# Designing a minibinder against a DUF6894 domain-containing protein

The target is a DUF6894 domain-containing protein from Hyphomicrobiales.

Target sequence: MTHYFIDTFDGMLDVRDGIGAEFASYDRACAEARRAVRDMIRDYTDDGGSRPISVSVRNRDGKTVYALRLDLSESFDRDD

Starting binder: SKEIEEAVIERIRRAMEEYLGGKEPPSEVYLRNIAQGYLDKIKEKYPDMGPEEIAKLSPEELMKLILEVLEESMQ

Structure prediction before any mutation:
Amino acid sequence: MTHYFIDTFDGMLDVRDGIGAEFASYDRACAEARRAVRDMIRDYTDDGGSRPISVSVRNRDGKTVYALRLDLSESFDRDD
Amino acid sequence: SKEIEEAVIERIRRAMEEYLGGKEPPSEVYLRNIAQGYLDKIKEKYPDMGPEEIAKLSPEELMKLILEVLEESMQ
Repeated sequence: MTHYFIDTFDGMLDVRDGIGAEFASYDRACAEARRAVRDMIRDYTDDGGSRPISVSVRNRDGKTVYALRLDLSESFDRDD
Repeated sequence: SKEIEEAVIERIRRAMEEYLGGKEPPSEVYLRNIAQGYLDKIKEKYPDMGPEEIAKLSPEELMKLILEVLEESMQ
């Protein structure tokens, strides 16, 4: 088990994880971080702008060892 | 203490999970981070309300506090 911190930004709430969790491996921590992004997309409210959704995994030394960012954007061309 | 703070974060996480009530539960990572974020916003709004004070709240009182902070975050 290895301790990692998972930071998230869901477009509204920016959270630096101060507690972290134990993971079976680095790959498991990254998989859980990716799953969090999936949930952010599912709950994302569309307000006509571009907002990044992101996650990062930090080790005990404070080093970012994985990061994922998605940019969602929407454009409208009114019909009539 | 850190242990009390972690217990409070877990209480908030569970309350948010019940409030959302979805068929597909959100990931534990995402819910825990939301809970940490709302705890930070509670501390910002009520500087004298630390984890020990929050731990004494009834479930009903805690949910009211969470909803208050949530509404402000949506503005």

All structures and outcomes here are computed predictions, so real binding may differ.

## Trial 1: p.Gln36Phe and p.Gly37Lys

What happens when phenylalanine and lysine go side by side in the binder's second helix? The modelled interaction gets weaker. In the starting design, our first reference, binder Gln36 hydrogen-bonds to target Asp17 and the Gly18 backbone and rests on Ile19, while binder Gly37 grazes target Leu13 and Val15. Phenylalanine cannot make those hydrogen bonds, and lysine may crowd the site. The variant cannot be placed reliably, and neither swap can be singled out.

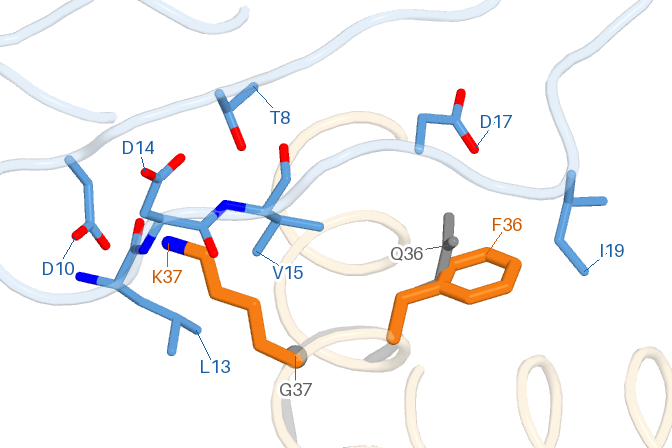
Swaps p.Gln36Phe and p.Gly37Lys laid onto the reference pose, with old side chains gray, new ones orange and target residues, including Leu13, Val15, Asp17 and Ile19, blue. Here and below, any dashes link polar atoms that lie close in one sampled model; some don't hold up in repeat predictions, and the text doesn't count them.

## Trial 2: p.Pro25Lys and p.Gln36Arg

How does the binder respond to two new positive charges, in its first loop and helix 2? The predicted effect is strongly negative, with no dependable pose. Binder Pro25 only brushes target Arg42, but its ring may hold the loop in shape. Arginine at 36 could in principle pair with target Asp17, yet may be too long for the space glutamine fills.

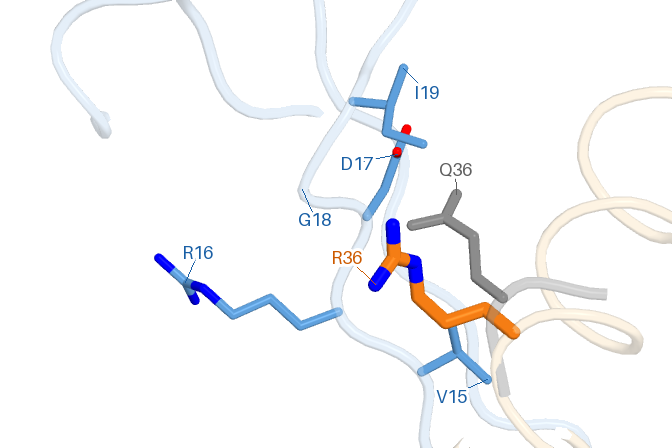
Swap p.Gln36Arg beside target Val15 through Ile19.

## Trial 3: p.Glu6Phe and p.Ile9Leu

What do phenylalanine and leucine bring to helix 1? The predicted effect is about neutral, and the reference stays. Both original residues lie against target Ile19, while neither replacement keeps a steady contact. Elsewhere, binder Leu70 meets target Met12, and losses include the salt bridge from binder Glu24 to target Arg42. The two helix 1 contacts appear replaceable.

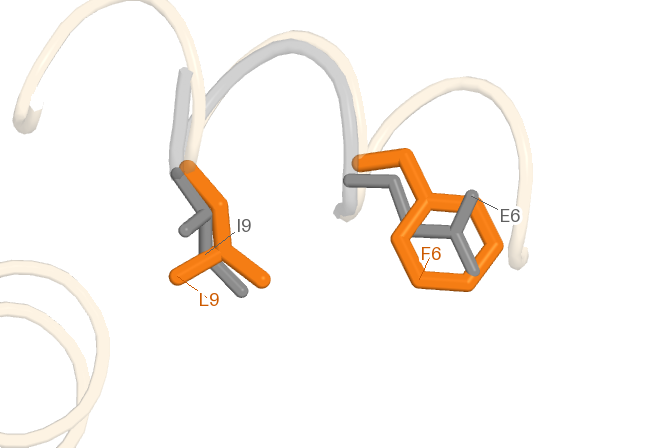
Swaps p.Glu6Phe and p.Ile9Leu, with the old binder laid onto the new pose and no target residue near enough to draw.

## Trial 4: p.Val29Tyr, p.Tyr30Leu, p.Gly37Ile and p.Lys41Met

What if four positions along helix 2 change together? The modelled interaction gets much weaker, leaving the pose uncertain. In the reference, binder Val29 sits on target Ile6, and binder Lys41 on target Leu13. Binder Tyr30 hydrogen-bonds to target Asp10 and nestles against Ala36, Asp39 and Met40. Leucine removes its ring and hydroxyl while positions 29 and 37 grow, and any of these changes could spoil the fit.

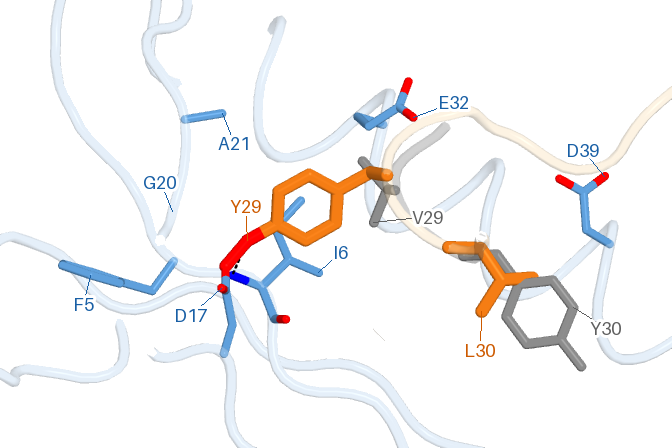
Swaps p.Val29Tyr and p.Tyr30Leu, with target residues including Ile6, Glu32 and Asp39.

## Trial 5: p.Gly37Lys

What does lysine at 37 do alone? Its predicted effect is strongly negative, and no reliable pose emerges. Having no side chain, binder Gly37 probably lets helix 2 approach target Leu13 and Val15 closely. Lysine would force both bulk and charge against that hydrophobic pair.

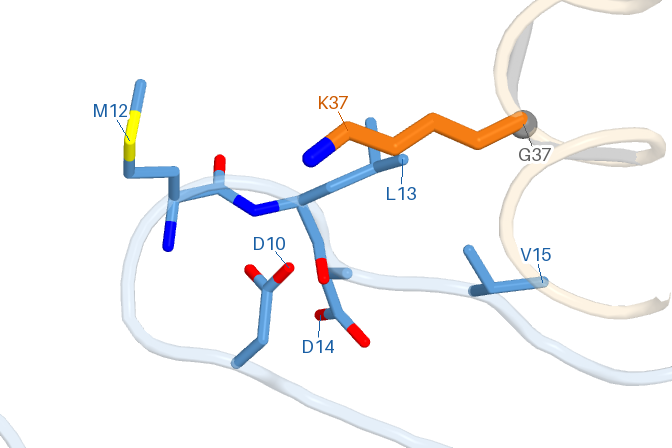
Swap p.Gly37Lys laid onto the reference pose, near target Met12, Leu13, Asp14 and Val15.

## Trial 6: p.Asn33Gln and p.Met74Arg

How do a longer amide in helix 2 and an arginine in helix 4 fare? The modelled interaction weakens, and the binder's placement becomes unclear. Binder Asn33 hydrogen-bonds to the target's Ile6 backbone and Thr8, and touches Val15. Glutamine's extra carbon may push the amide out of line, though replacing binder Met74, which skims target Met12, could also contribute.

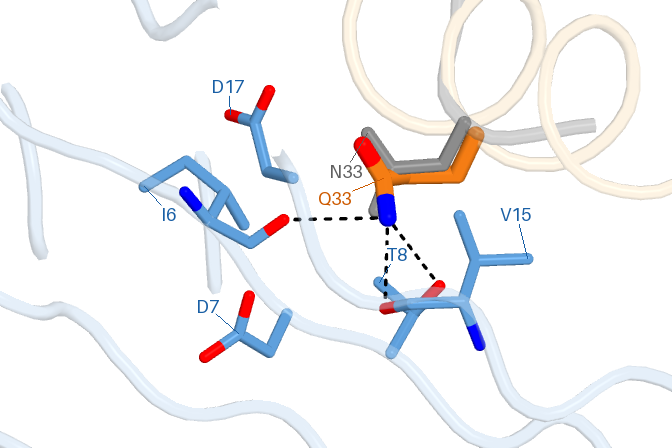
Swap p.Asn33Gln among target Ile6, Asp7, Thr8, Val15 and Asp17.

## Trial 7: p.Glu24Trp and p.Ser73His

What comes of adding aromatic rings to the first loop and helix 4? The modelled interaction is essentially unchanged, so neither swap is kept. Binder Trp24 leans on target Arg42, replacing a salt bridge and a backbone hydrogen bond. Binder His73 settles against target Met12 and Leu13, where serine hardly reaches Met12. The added packing may offset the lost polar contacts.

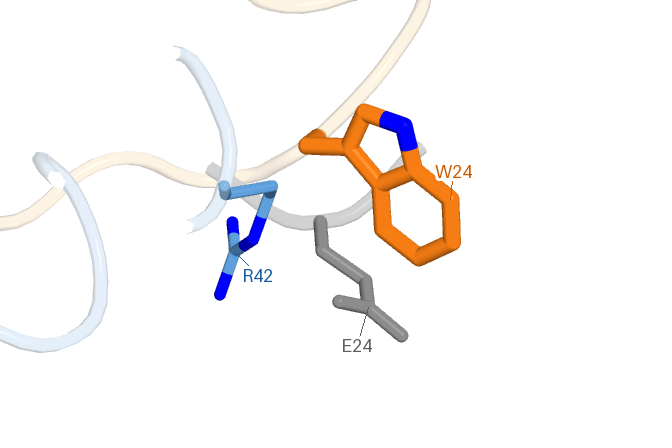
Swap p.Glu24Trp next to target Arg42.

## Trial 8: p.Val29Met and p.Ile34His

How does helix 2 take methionine at 29 and histidine at 34? The predicted effect is sharply negative, without a trustworthy pose. Methionine may overfill the space binder Val29 occupies beside target Ile6. Histidine brings polarity where binder Ile34 lightly touches target Leu13, and might also disturb the binder's own packing.

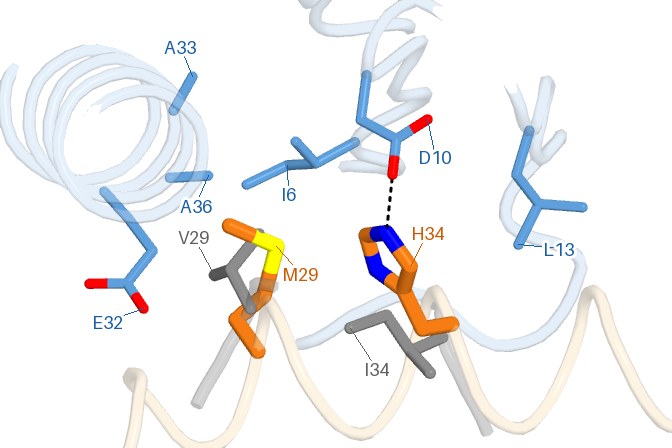
Swaps p.Val29Met and p.Ile34His, with target residues including Ile6, Leu13 and Glu32.

## Trial 9: p.Arg32Lys, p.Asn33Gln, p.Gly37Lys and p.Met74Arg

What if lysine at 32, in helix 2, joins three swaps already seen? The modelled interaction gets weaker and the pose is unresolved. Binder Arg32 hydrogen-bonds to the target's Gly20 backbone, which a shorter lysine may miss. The other swaps all appear in earlier setbacks, so its share is unknown, and the contacts don't explain why this set costs less than p.Gly37Lys alone.

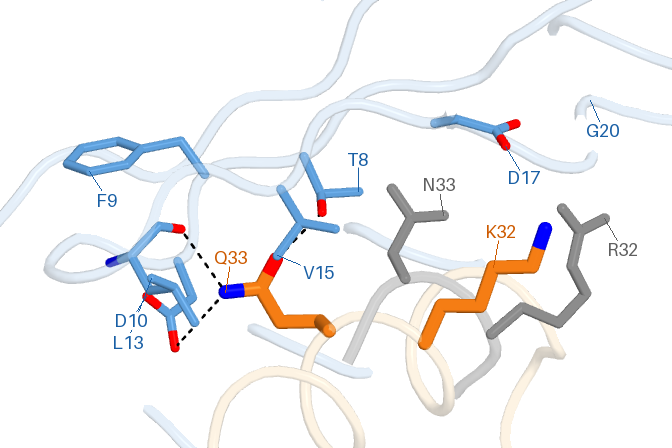
Swaps p.Asn33Gln and p.Arg32Lys, with target residues including Thr8, Val15, Asp17 and Gly20.

## Trial 10: p.Arg11Lys, p.Glu28Ala, p.Gln36Phe and p.Pro51Asp

What follows from four swaps spread across the first three helices? The predicted effect is positive, and this variant becomes the reference. Binder Phe36 gives up glutamine's hydrogen bonds but stays on target Ile19, a natural partner for a hydrophobic ring. Binder Ala28 now grazes target Glu32, which also gains a hydrogen bond from binder Ser27 and packing from binder Val29. Removing binder Glu28 may ease repulsion between the two acids.

Positions 11 and 51 have no steady target contact before or after. No single swap can take the credit, but Phe36 is evidently tolerated here, with Gly37 intact.

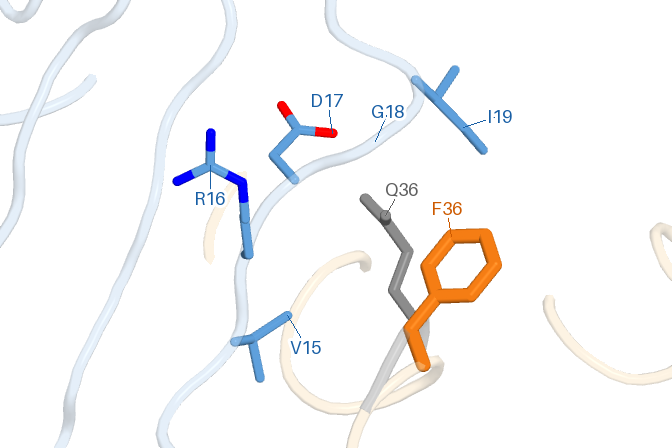
Swap p.Gln36Phe beside target Val15 through Ile19.

## Trial 11: p.Val29Ala and p.Tyr30Phe

What does trimming two neighbors in helix 2 do? The modelled interaction gets weaker. Binder Ala29 keeps target Ile6 but loses target Glu32. Without a hydroxyl, binder Phe30 drops the hydrogen bond to target Asp10 and lies against Asp39, Met40 and Asp43. The pose shifts, and binder Arg32 lets go of target Ile19 and Gly20. The hydroxyl may help align the helix, although this pair doesn't isolate it.

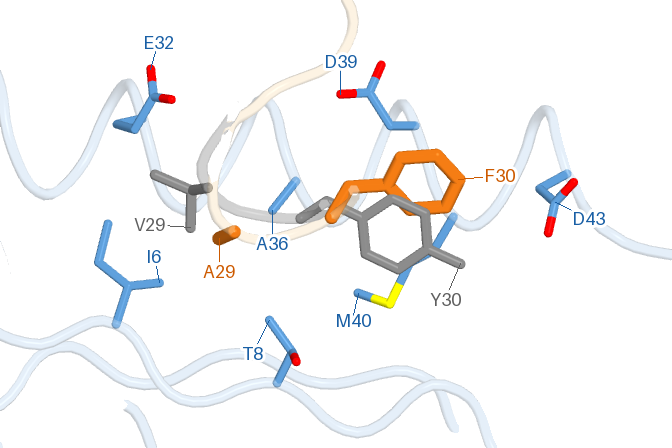
Swaps p.Tyr30Phe and p.Val29Ala, with target residues including Ile6, Glu32, Asp39, Met40 and Asp43.

## Trial 12: p.Gly37Lys

How does lysine at 37 behave in the current reference? The predicted effect is strongly negative, and the binder again lacks a convincing pose. Glycine's light touch on target Leu13 and Val15 probably marks a tight gap. A position with little contact can still have little freedom.

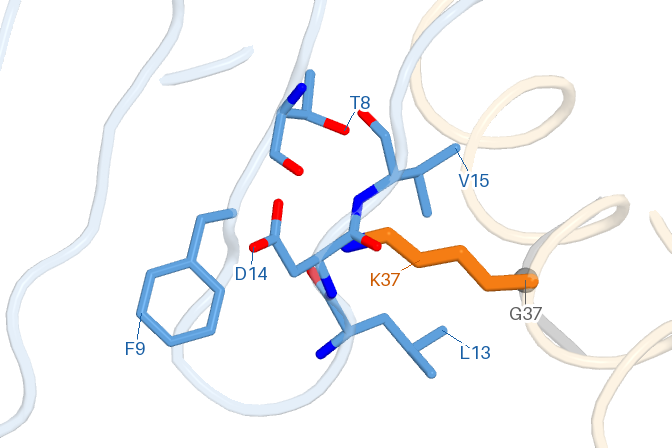
Swap p.Gly37Lys laid onto the reference pose, near target Thr8, Phe9, Leu13, Asp14 and Val15.

## Trial 13: p.Leu20Ala, p.Arg32Pro, p.Tyr38Arg and p.Lys41Leu

What about one swap in helix 1 and three in helix 2? The modelled interaction becomes far weaker, with no settled placement. In the reference, binder Leu20 touches target Asp43, and binder Tyr38 and Lys41 lie on target Leu13. Binder Arg32 forms a salt bridge with target Asp17 and also contacts Ile19 and Gly20. Proline cannot make that bridge and tends to break helices, making it a plausible cause among the four.

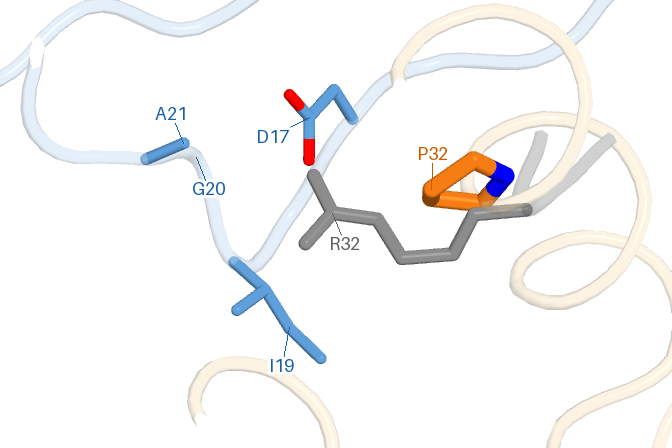
Swap p.Arg32Pro near target Asp17, Ile19, Gly20 and Ala21.

## Trial 14: p.Leu20Glu

What happens when this helix 1 leucine becomes an acid? The modelled interaction gets much stronger, giving a new reference. Binder Leu20 rests on target Asp43, whereas Glu20 has no steady target contact. Instead the pose shifts: binder Arg14 and Glu18 form salt bridges with target Asp43 and Arg42 respectively, and binder Ala7 meets target Met12. Binder Ser27 releases target Glu32 and Ala36, and binder Arg32 leaves target Ile19.

Perhaps repulsion from target Asp43 favors an arrangement in which helix 1 pairs its charges better. The benefit seems to come through other residues.

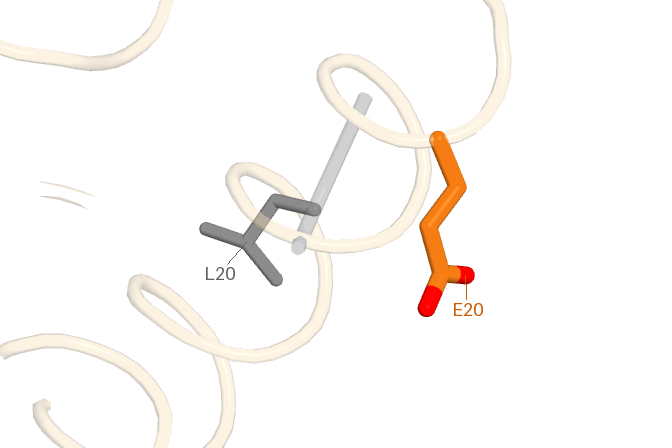
Swap p.Leu20Glu, with the old binder laid onto the new pose and no target residue close enough to show.

## Trial 15: p.Glu17Arg and p.Glu52Ile

What results from replacing a glutamate in each of helices 1 and 3? The predicted effect is positive, and both swaps join the reference. Binder position 17 has no steady target contact either way, and position 52 still only skims target Ile19. Binder Glu24 even loses a salt bridge to target Arg35. The contacts don't explain the gain, though shedding negative charge may suit this acid-rich surface.

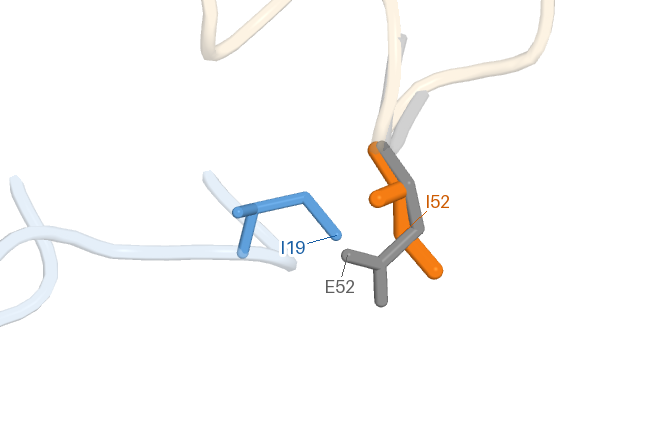
Swap p.Glu52Ile near target Ile19.

## Trial 16: p.Arg13Lys, p.Tyr30Gly, p.Lys45Leu and p.Pro47Glu

How does glycine at 30 fare alongside swaps in helix 1, helix 2 and the following loop? The modelled interaction weakens. Binder Gly30 retains only a faint contact with target Ala36, losing tyrosine's broad packing and its hydrogen bond to target Asp10. Binder Lys11 gains a salt bridge to that aspartate but loses its bond to the target's Met40 backbone. The other swapped positions make no steady target contact, so the missing tyrosine is the likeliest cause.

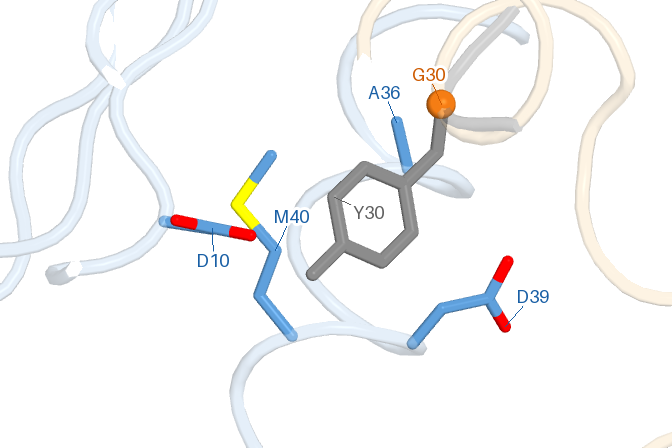
Swap p.Tyr30Gly with target Asp10, Ala36, Asp39 and Met40.

## Trial 17: p.Phe36Met

What changes when a flexible methionine replaces the ring at 36 in helix 2? The predicted effect is negative. Binder Phe36 spans target Val15 and Ile19, while Met36 keeps Ile19 and trades Val15 for the charged Asp17. Binder Lys11 also loses its bond to target Met40, and binder Arg14 its packing against target Asp43. A flat ring probably covers this hydrophobic patch better.

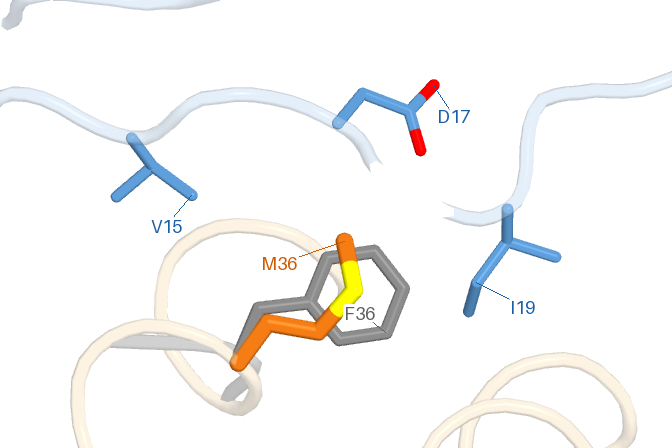
Swap p.Phe36Met with target Val15, Asp17 and Ile19.

## The final design

The best design comes from trial 15, and its modelled interaction is much stronger than the starting binder's, with a confidently predicted interface. It carries p.Arg11Lys, p.Glu17Arg, p.Leu20Glu, p.Glu28Ala, p.Gln36Phe, p.Pro51Asp and p.Glu52Ile.

Final binder: SKEIEEAVIEKIRRAMREYEGGKEPPSAVYLRNIAFGYLDKIKEKYPDMGDIEIAKLSPEELMKLILEVLEESMQ

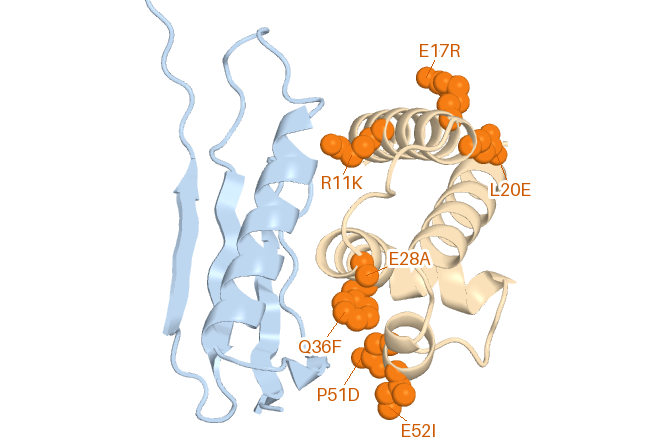
The final complex, with the target pale blue, the binder pale orange and side chains that differ from the start as orange spheres.

## What this target wants from a binder

The predictions favor an interface built on the binder's helix 2. Tyr30 offers a ring to target Ala36, Asp39 and Met40 and a hydroxyl to target Asp10. Binder Asn33 supplies a short amide for the target's Ile6 backbone and Thr8, binder Arg32 a positive charge for target Asp17, and binder Val29 a compact hydrophobic group for target Ile6. These preferences are inferred from combined swaps. Single swaps give firmer support to phenylalanine over methionine at 36 and glycine over lysine at 37. Nearby, binder Ile34 and Tyr38 cover target Leu13.

On helix 1, the predictions favor complementary charges: binder Lys11 and Arg14 face target Asp43, and binder Glu18 faces target Arg42. Glutamate is much preferred to leucine at binder position 20, apparently for the pose it encourages.

The clearest thing to avoid is lysine at 37. Combinations that enlarge Val29, replace Tyr30, lengthen Asn33 or put proline at 32 also weaken the modelled interaction, whereas binder positions 6, 9, 24 and 73 tolerate the swaps tried in the starting design.